User: Which surface of ATP synthase subunit delta from Lactobacillus johnsonii does this 92-residue minibinder cover?

Target: MALSREEIASRYSKALFAYAQDANSLDAVHEDMNVLLQVAKENPDMLRLLSDPIIRKNQKEEFLSSFSDKFSSETKNFLDFLLEYRRFESLTAIIEAFNTLYDEYKNIASGTAVSAIKLNEDELSRISQAYAKKYGFKELILTNKVDPSILGGIILKVGDRIIDGSIRTRLQQIREQLIENR

Starting binder: SDDDEDDERRRRRRARKKGGGPGAEEKLAIFDLIMNAAPAFIRLVRDHPDDDIDPDYSEEDRERDERFQRRIDEADEETLKEAFRNPKLRSD

Predicted structure:
Amino acid sequence: MALSREEIASRYSKALFAYAQDANSLDAVHEDMNVLLQVAKENPDMLRLLSDPIIRKNQKEEFLSSFSDKFSSETKNFLDFLLEYRRFESLTAIIEAFNTLYDEYKNIASGTAVSAIKLNEDELSRISQAYAKKYGFKELILTNKVDPSILGGIILKVGDRIIDGSIRTRLQQIREQLIENR
Amino acid sequence: SDDDEDDERRRRRRARKKGGGPGAEEKLAIFDLIMNAAPAFIRLVRDHPDDDIDPDYSEEDRERDERFQRRIDEADEETLKEAFRNPKLRSD
Repeated sequence: MALSREEIASRYSKALFAYAQDANSLDAVHEDMNVLLQVAKENPDMLRLLSDPIIRKNQKEEFLSSFSDKFSSETKNFLDFLLEYRRFESLTAIIEAFNTLYDEYKNIASGTAVSAIKLNEDELSRISQAYAKKYGFKELILTNKVDPSILGGIILKVGDRIIDGSIRTRLQQIREQLIENR
Repeated sequence: SDDDEDDERRRRRRARKKGGGPGAEEKLAIFDLIMNAAPAFIRLVRDHPDDDIDPDYSEEDRERDERFQRRIDEADEETLKEAFRNPKLRSD
């Protein structure tokens, strides 16, 4: 039975993480993976062609060797593995899964801050630091999503936790209290 | 206090390592290198298909590659790690 895209990403990212740990190169490999992630997102055809068995292997090897030696040796070996086993189309998914493992290991959380207007970097940083301190994380990485319908305030979504500090919800709570206390 | 001063010194060290050292400039250079090389690779393969296509890639080669792929997909973590260490040494 063929593995799903998610199964491949889970298995290969766990093995890559353990390999980088054994080599004491986890931080270096993480930096390399983030470079590769951005390149892959900008060039999806590159991954398809690297995985295509009809294209001559020496062409693929020459392309990889033009840059792979500039990465850590563990990253170089991982790229050679993806070429040999034709898993380059899985590169993006493997890196995203690896980054999740890395963040968990470093005690880093990720989430979304929903606001009525776009938040600047200072505002996001202050929310991140307050959350991380309150819930015992080293860091919270936030993506800002703009939703004018909340009227104001912030809705913070981190994993399964939702902290709704929106004006919309506060007004609804006040209205419900007034209806009950008539 | 002394704890506050130590924390500030640690933050400055981490910031220097993350944002100011040669490692950050090196990664940006690698990114730029690949961003230039990837479109060139794609054009080369597209523009010279006969030179870059392996006409001798047989059904036997396909079946062998699929067997290796299946074997590695079923492997435990230690076997995967060994394949990462020695990616060009397939046992066959």

Model: It covers two largely hydrophobic, helical patches and a loop. Binder helix 2 lies across target Val39, Met46, Phe63 and Phe67, the following loop runs along target Ile54 and Arg56, and helices 3 and 4 cover target Tyr12, Tyr19, Phe81 and Tyr85. All structures and binding changes here are computed, not measured.

User: Take the binder mutations p.Arg10Ala, p.Phe68Asn and p.Arg90Leu. Arg10 has no steady partner, Phe68 grazes target Tyr85, and Arg90 touches that tyrosine and pairs with target Glu84. Would this mutant beat the start?

Model: Most likely, by the prediction, so it becomes the current lead. Asn68 rests against target Tyr85, while Leu90 hydrogen-bonds to it through the backbone and gives up the salt bridge. A closer fit around the tyrosine may help, but no single mutation can be credited.

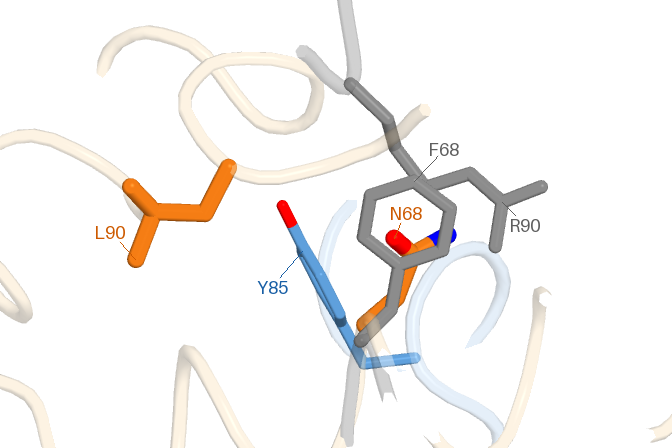
p.Arg90Leu and p.Phe68Asn near target Tyr85, with old side chains gray, new ones orange and target residues blue. Only one of the repeated predictions is pictured each time, with dashes for its possible hydrogen bonds; the description keeps to bonds found in a majority of the models.

User: Classify p.Ile53Met with p.Asp76Glu, both in loops, as affinity-enhancing, affinity-reducing or neutral. Ile53 contacts target Ile54 and Arg56; Asp76 has no lasting contact.

Model: Slightly affinity-reducing, as modelled. Met53 keeps the same partners and Glu76 gains none, so the local contacts don't explain the dip.

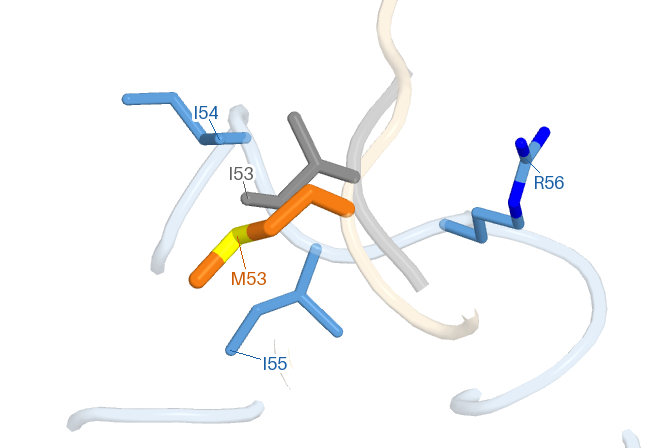
p.Ile53Met beside target Ile54, Ile55 and Arg56.

User: I only have budget for better binders. Does p.Ile30Gln with p.Leu33Gln and p.Ala38Val qualify? In helix 2, Ile30 touches target Lys70 and Phe71, Leu33 target Phe67 and Lys70, and Ala38 target Asn43, Met46 and Phe63.

Model: It doesn't; predicted binding is flat. The glutamines hydrogen-bond to the target backbone at Lys70 and Ser66, and Val38 keeps alanine's neighbours. The new bonds may only repay the cost of putting polar groups against aromatic rings.

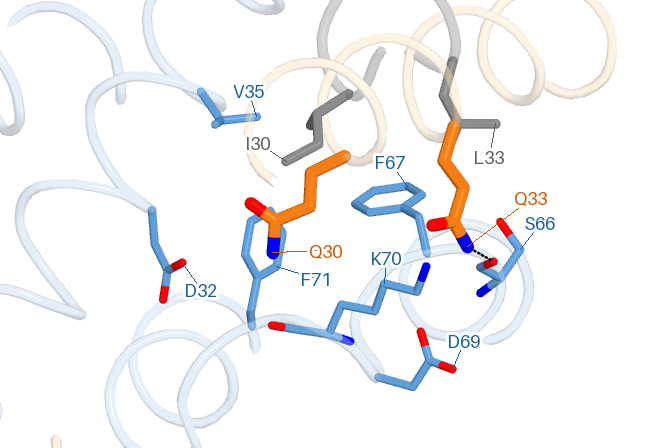
p.Ile30Gln and p.Leu33Gln among target Ser66, Phe67, Lys70 and Phe71.

User: Is p.Met35Trp with p.Phe41Arg and p.Ile72Thr predicted to bind more strongly? Met35 meets target Val39 and Glu42, Phe41 target Leu49, Leu50 and Phe63, and Ile72 target Arg11, Tyr12, Phe81 and Tyr85.

Model: No, it appears comparable. Arg41 trades hydrophobic packing for a hydrogen bond to target Ser66, Trp35 reaches target Asn43, Met46 and Phe63, and Thr72 hydrogen-bonds to target Tyr12. Gains and losses may cancel.

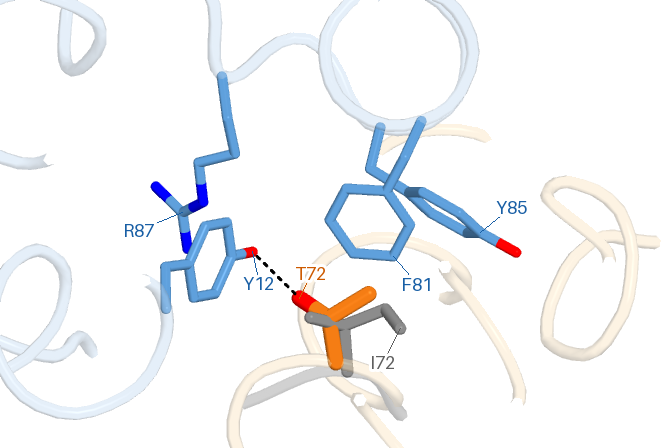
p.Ile72Thr with target Tyr12, Phe81 and Tyr85.

User: In helix 3, Gln69 hydrogen-bonds to the backbone of target Tyr85, while Asp73 touches target Leu3 and pairs with target Arg87. Would p.Gln69Tyr with p.Asp73Trp beat the current lead?

Model: Probably not; it is expected to fall short. Tyr69 lies against target Tyr85 and Arg86, and Trp73 against the target's N-terminus. The rings apparently don't make up for the original hydrogen bond and salt bridge.

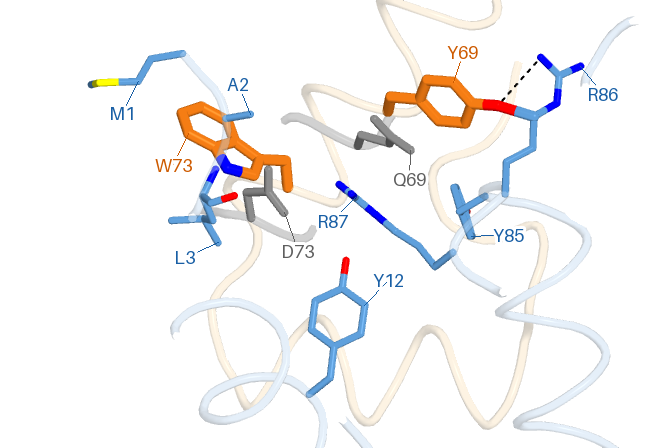
p.Asp73Trp and p.Gln69Tyr near target Leu3, Tyr85, Arg86 and Arg87.

User: How would you classify p.Val45Tyr with p.Lys81Arg? Val45 touches target Leu49 and Ile55. Lys81, in helix 4, lies on target Ala18 and Tyr19 and pairs with target Asp22.

Model: Neutral, in the prediction. Tyr45 retains only target Leu49, while Arg81 preserves lysine's contacts, probably because it is also long and positive.

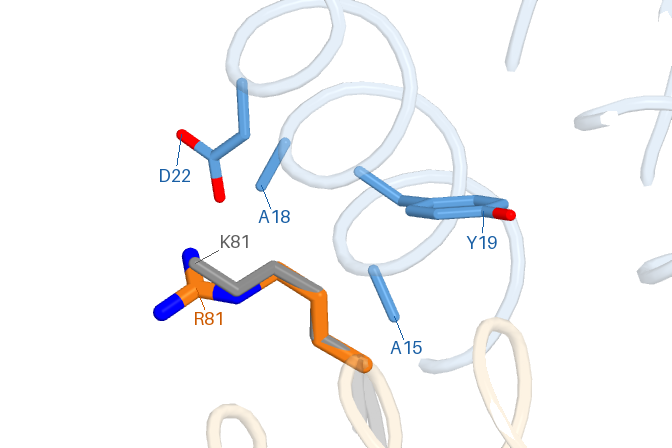
p.Lys81Arg beside target Ala18, Tyr19 and Asp22.

User: Does p.Ile42Val with p.Pro87Lys merit my budget? Ile42 touches target Asp45, Met46 and Leu49; Pro87, in the tail, contacts target Asp80, Phe81 and Tyr85.

Model: No, computed binding stays level. Val42 keeps the same partners. Lys87 forms a salt bridge with target Asp80 but leaves target Phe81 and nears the target's positive Lys76, which may offset the gain.

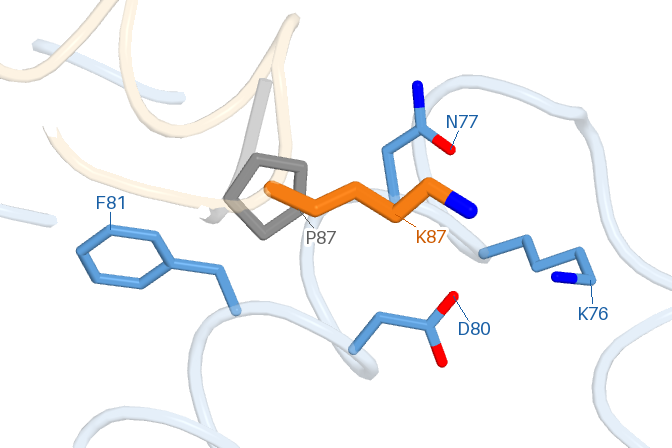
p.Pro87Lys among target Lys76, Asn77, Asp80 and Phe81.

User: Is stronger binding predicted for p.Asp54Tyr with p.Pro87Val, replacing that same proline? Asp54 touches target Arg56 and bonds backbone to backbone with target Ile54.

Model: No, it looks much the same. Val87 keeps proline's partners and adds target Glu84, while Tyr54 leans on target Ile54 without the backbone bond. Extra packing may balance a looser loop.

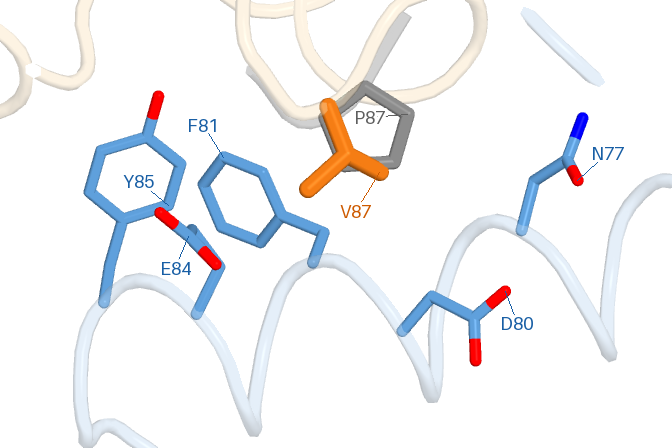
p.Pro87Val with target Asp80, Phe81, Glu84 and Tyr85.

User: Ala38 faces target Asn43, Met46 and Phe63, and Lys81 still pairs with target Asp22. If built, would p.Ala38Phe with p.Lys81Tyr outdo the current lead?

Model: Probably not; modelled binding is weaker. Phe38 reaches target Leu49, but binder Phe41 loses target Leu49 and Leu50. Tyr81 replaces the salt bridge with a hydrogen bond. Since mutants with valine or arginine at these sites hold level, crowding or the lost charge could be responsible.

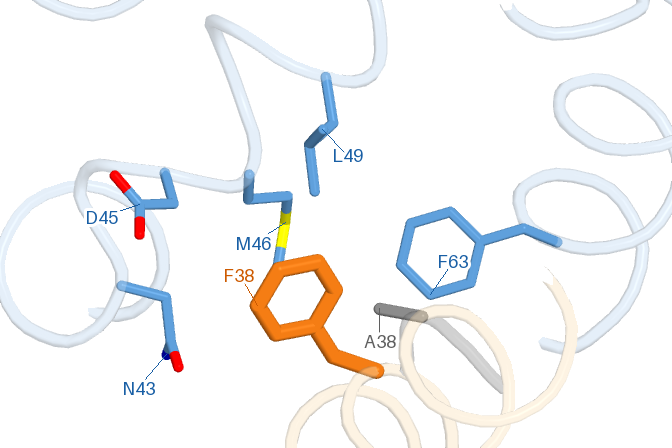
p.Ala38Phe amid target Asn43, Met46, Leu49 and Phe63.

User: Classify p.Ile42Leu with p.Ala75Glu and p.Glu77Leu. Ile42 meets target Asp45, Met46 and Leu49, Ala75's backbone bonds to target Arg11, and Glu77 skims target Lys14 and Ala15.

Model: Affinity-reducing, as computed. Glu75 keeps the backbone bond and Leu77 settles against its neighbours, but Leu42 loses target Leu49, and binder Met35 loses target Val39 and Glu42. Leucine, branched differently from isoleucine and valine, may unsettle helix 2, though its effect isn't isolated.

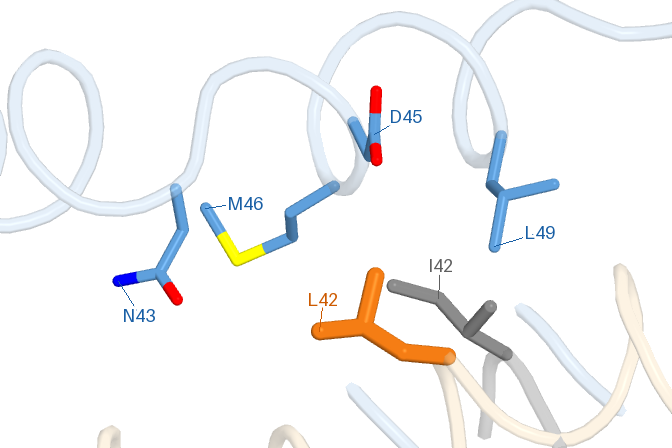
p.Ile42Leu near target Asp45, Met46 and Leu49.

User: Does p.Lys18Leu with p.Asp52Ala qualify for funding? Lys18, in helix 1, has no stable partner. Asp52 hydrogen-bonds to target Gln59 and, backbone to backbone, to target Arg56.

Model: It qualifies; predicted binding rises, making this the current lead. Leu18 reaches target Asn34 and Val35, while Ala52 keeps only the backbone bond. New hydrophobic contact from helix 1 is a plausible cause, although either mutation could contribute.

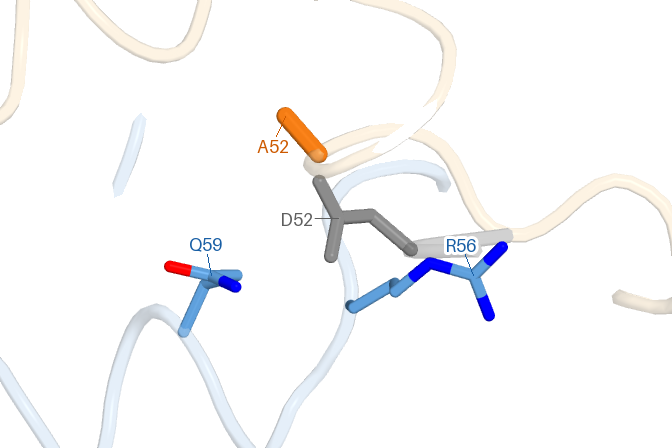
p.Asp52Ala beside target Arg56 and Gln59.

User: Is p.Asp7Arg with p.Arg14Leu predicted to bind more tightly? Neither original residue, both in helix 1, holds on to the target.

Model: Yes, it appears to, and it takes over as the current lead. Arg7 stays free, while Leu14 nestles against target Asn34, Val35 and Gln38, and binder Leu18 shifts to target Glu31. Leucine probably suits this uncharged patch better than arginine, though the mutations aren't tested separately.

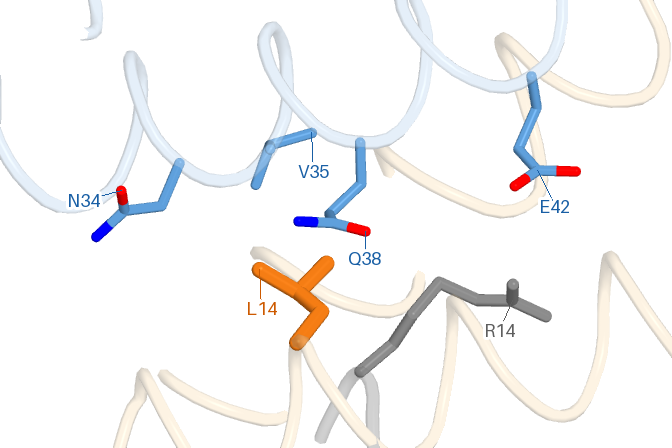
p.Arg14Leu with target Asn34, Val35, Gln38 and Glu42.

User: Asp6 brushes target Glu42, and Leu80, in helix 4, sits among target Arg11, Tyr12, Ala15 and Phe81. Would p.Asp6Tyr with p.Leu80Lys beat the current lead?

Model: Probably not; they're predicted to be even. Tyr6 remains marginal. Lys80 loses target Phe81 and brings its positive charge near target Arg11, but its hydrocarbon stem may preserve enough packing against target Tyr12 and Ala15.

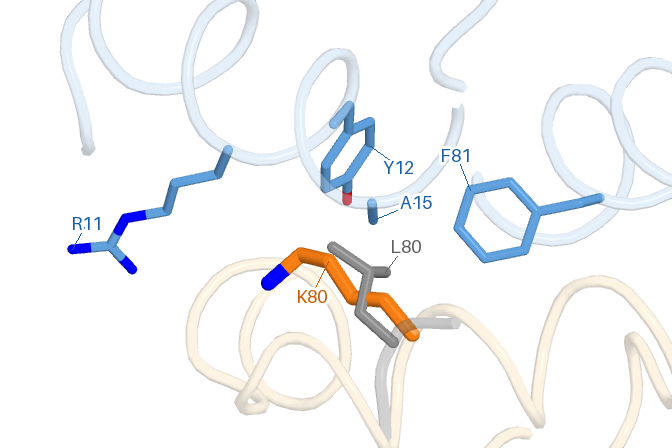
p.Leu80Lys among target Arg11, Tyr12, Ala15 and Phe81.

User: Which class fits p.Pro39Asp with p.Ser91Ala? Pro39 hardly reaches target Asn43; Ser91, in the tail, hydrogen-bonds to target Glu84 and Tyr85.

Model: Neutral, as modelled. Asp39 stays peripheral. Ala91 loses the hydrogen bond to target Glu84 but keeps the backbone bond to target Tyr85, suggesting the serine hydroxyl adds little.

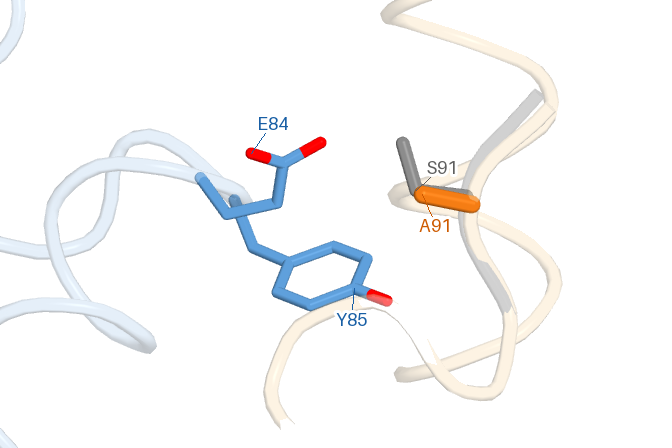
p.Ser91Ala beside target Glu84 and Tyr85.

User: Which design is best overall?

Model: The current lead, predicted to bind far better than the start. It carries p.Asp7Arg, p.Arg10Ala, p.Arg14Leu, p.Lys18Leu, p.Asp52Ala, p.Phe68Asn and p.Arg90Leu.

Final binder: SDDDEDRERARRRLARKLGGGPGAEEKLAIFDLIMNAAPAFIRLVRDHPDDAIDPDYSEEDRERDERNQRRIDEADEETLKEAFRNPKLLSD

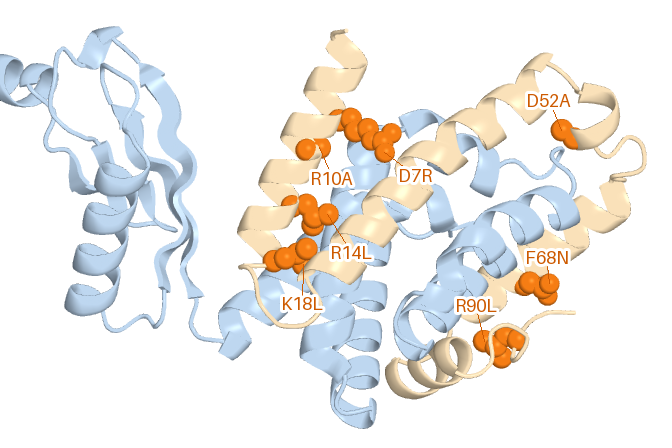
The final complex, with the target pale blue, the binder pale orange and side chains that differ from the start as orange spheres.

User: What does this target want from a binder?

Model: The predictions favor broad hydrophobic coverage with polar anchors. On the binder, that means leucines at 14 and 18, facing the target helix around Val35, nonpolar Ile34, Phe41 and Ile42 along helix 2, and a small residue at 38. Binder Ile72, Leu80 and Phe84 cover the aromatic patch around target Phe81.

They also favor a positive residue at binder 81 for target Asp22, an acid at 73 for target Arg87, a hydrogen-bonding side chain at 69, and backbone bonds from positions 52 to 54 to the target loop.

Avoid aromatics at binder 38, 69, 73 and 81, and be wary of leucine at 42. Each appears in a mutant with weaker predicted binding, though always alongside other mutations.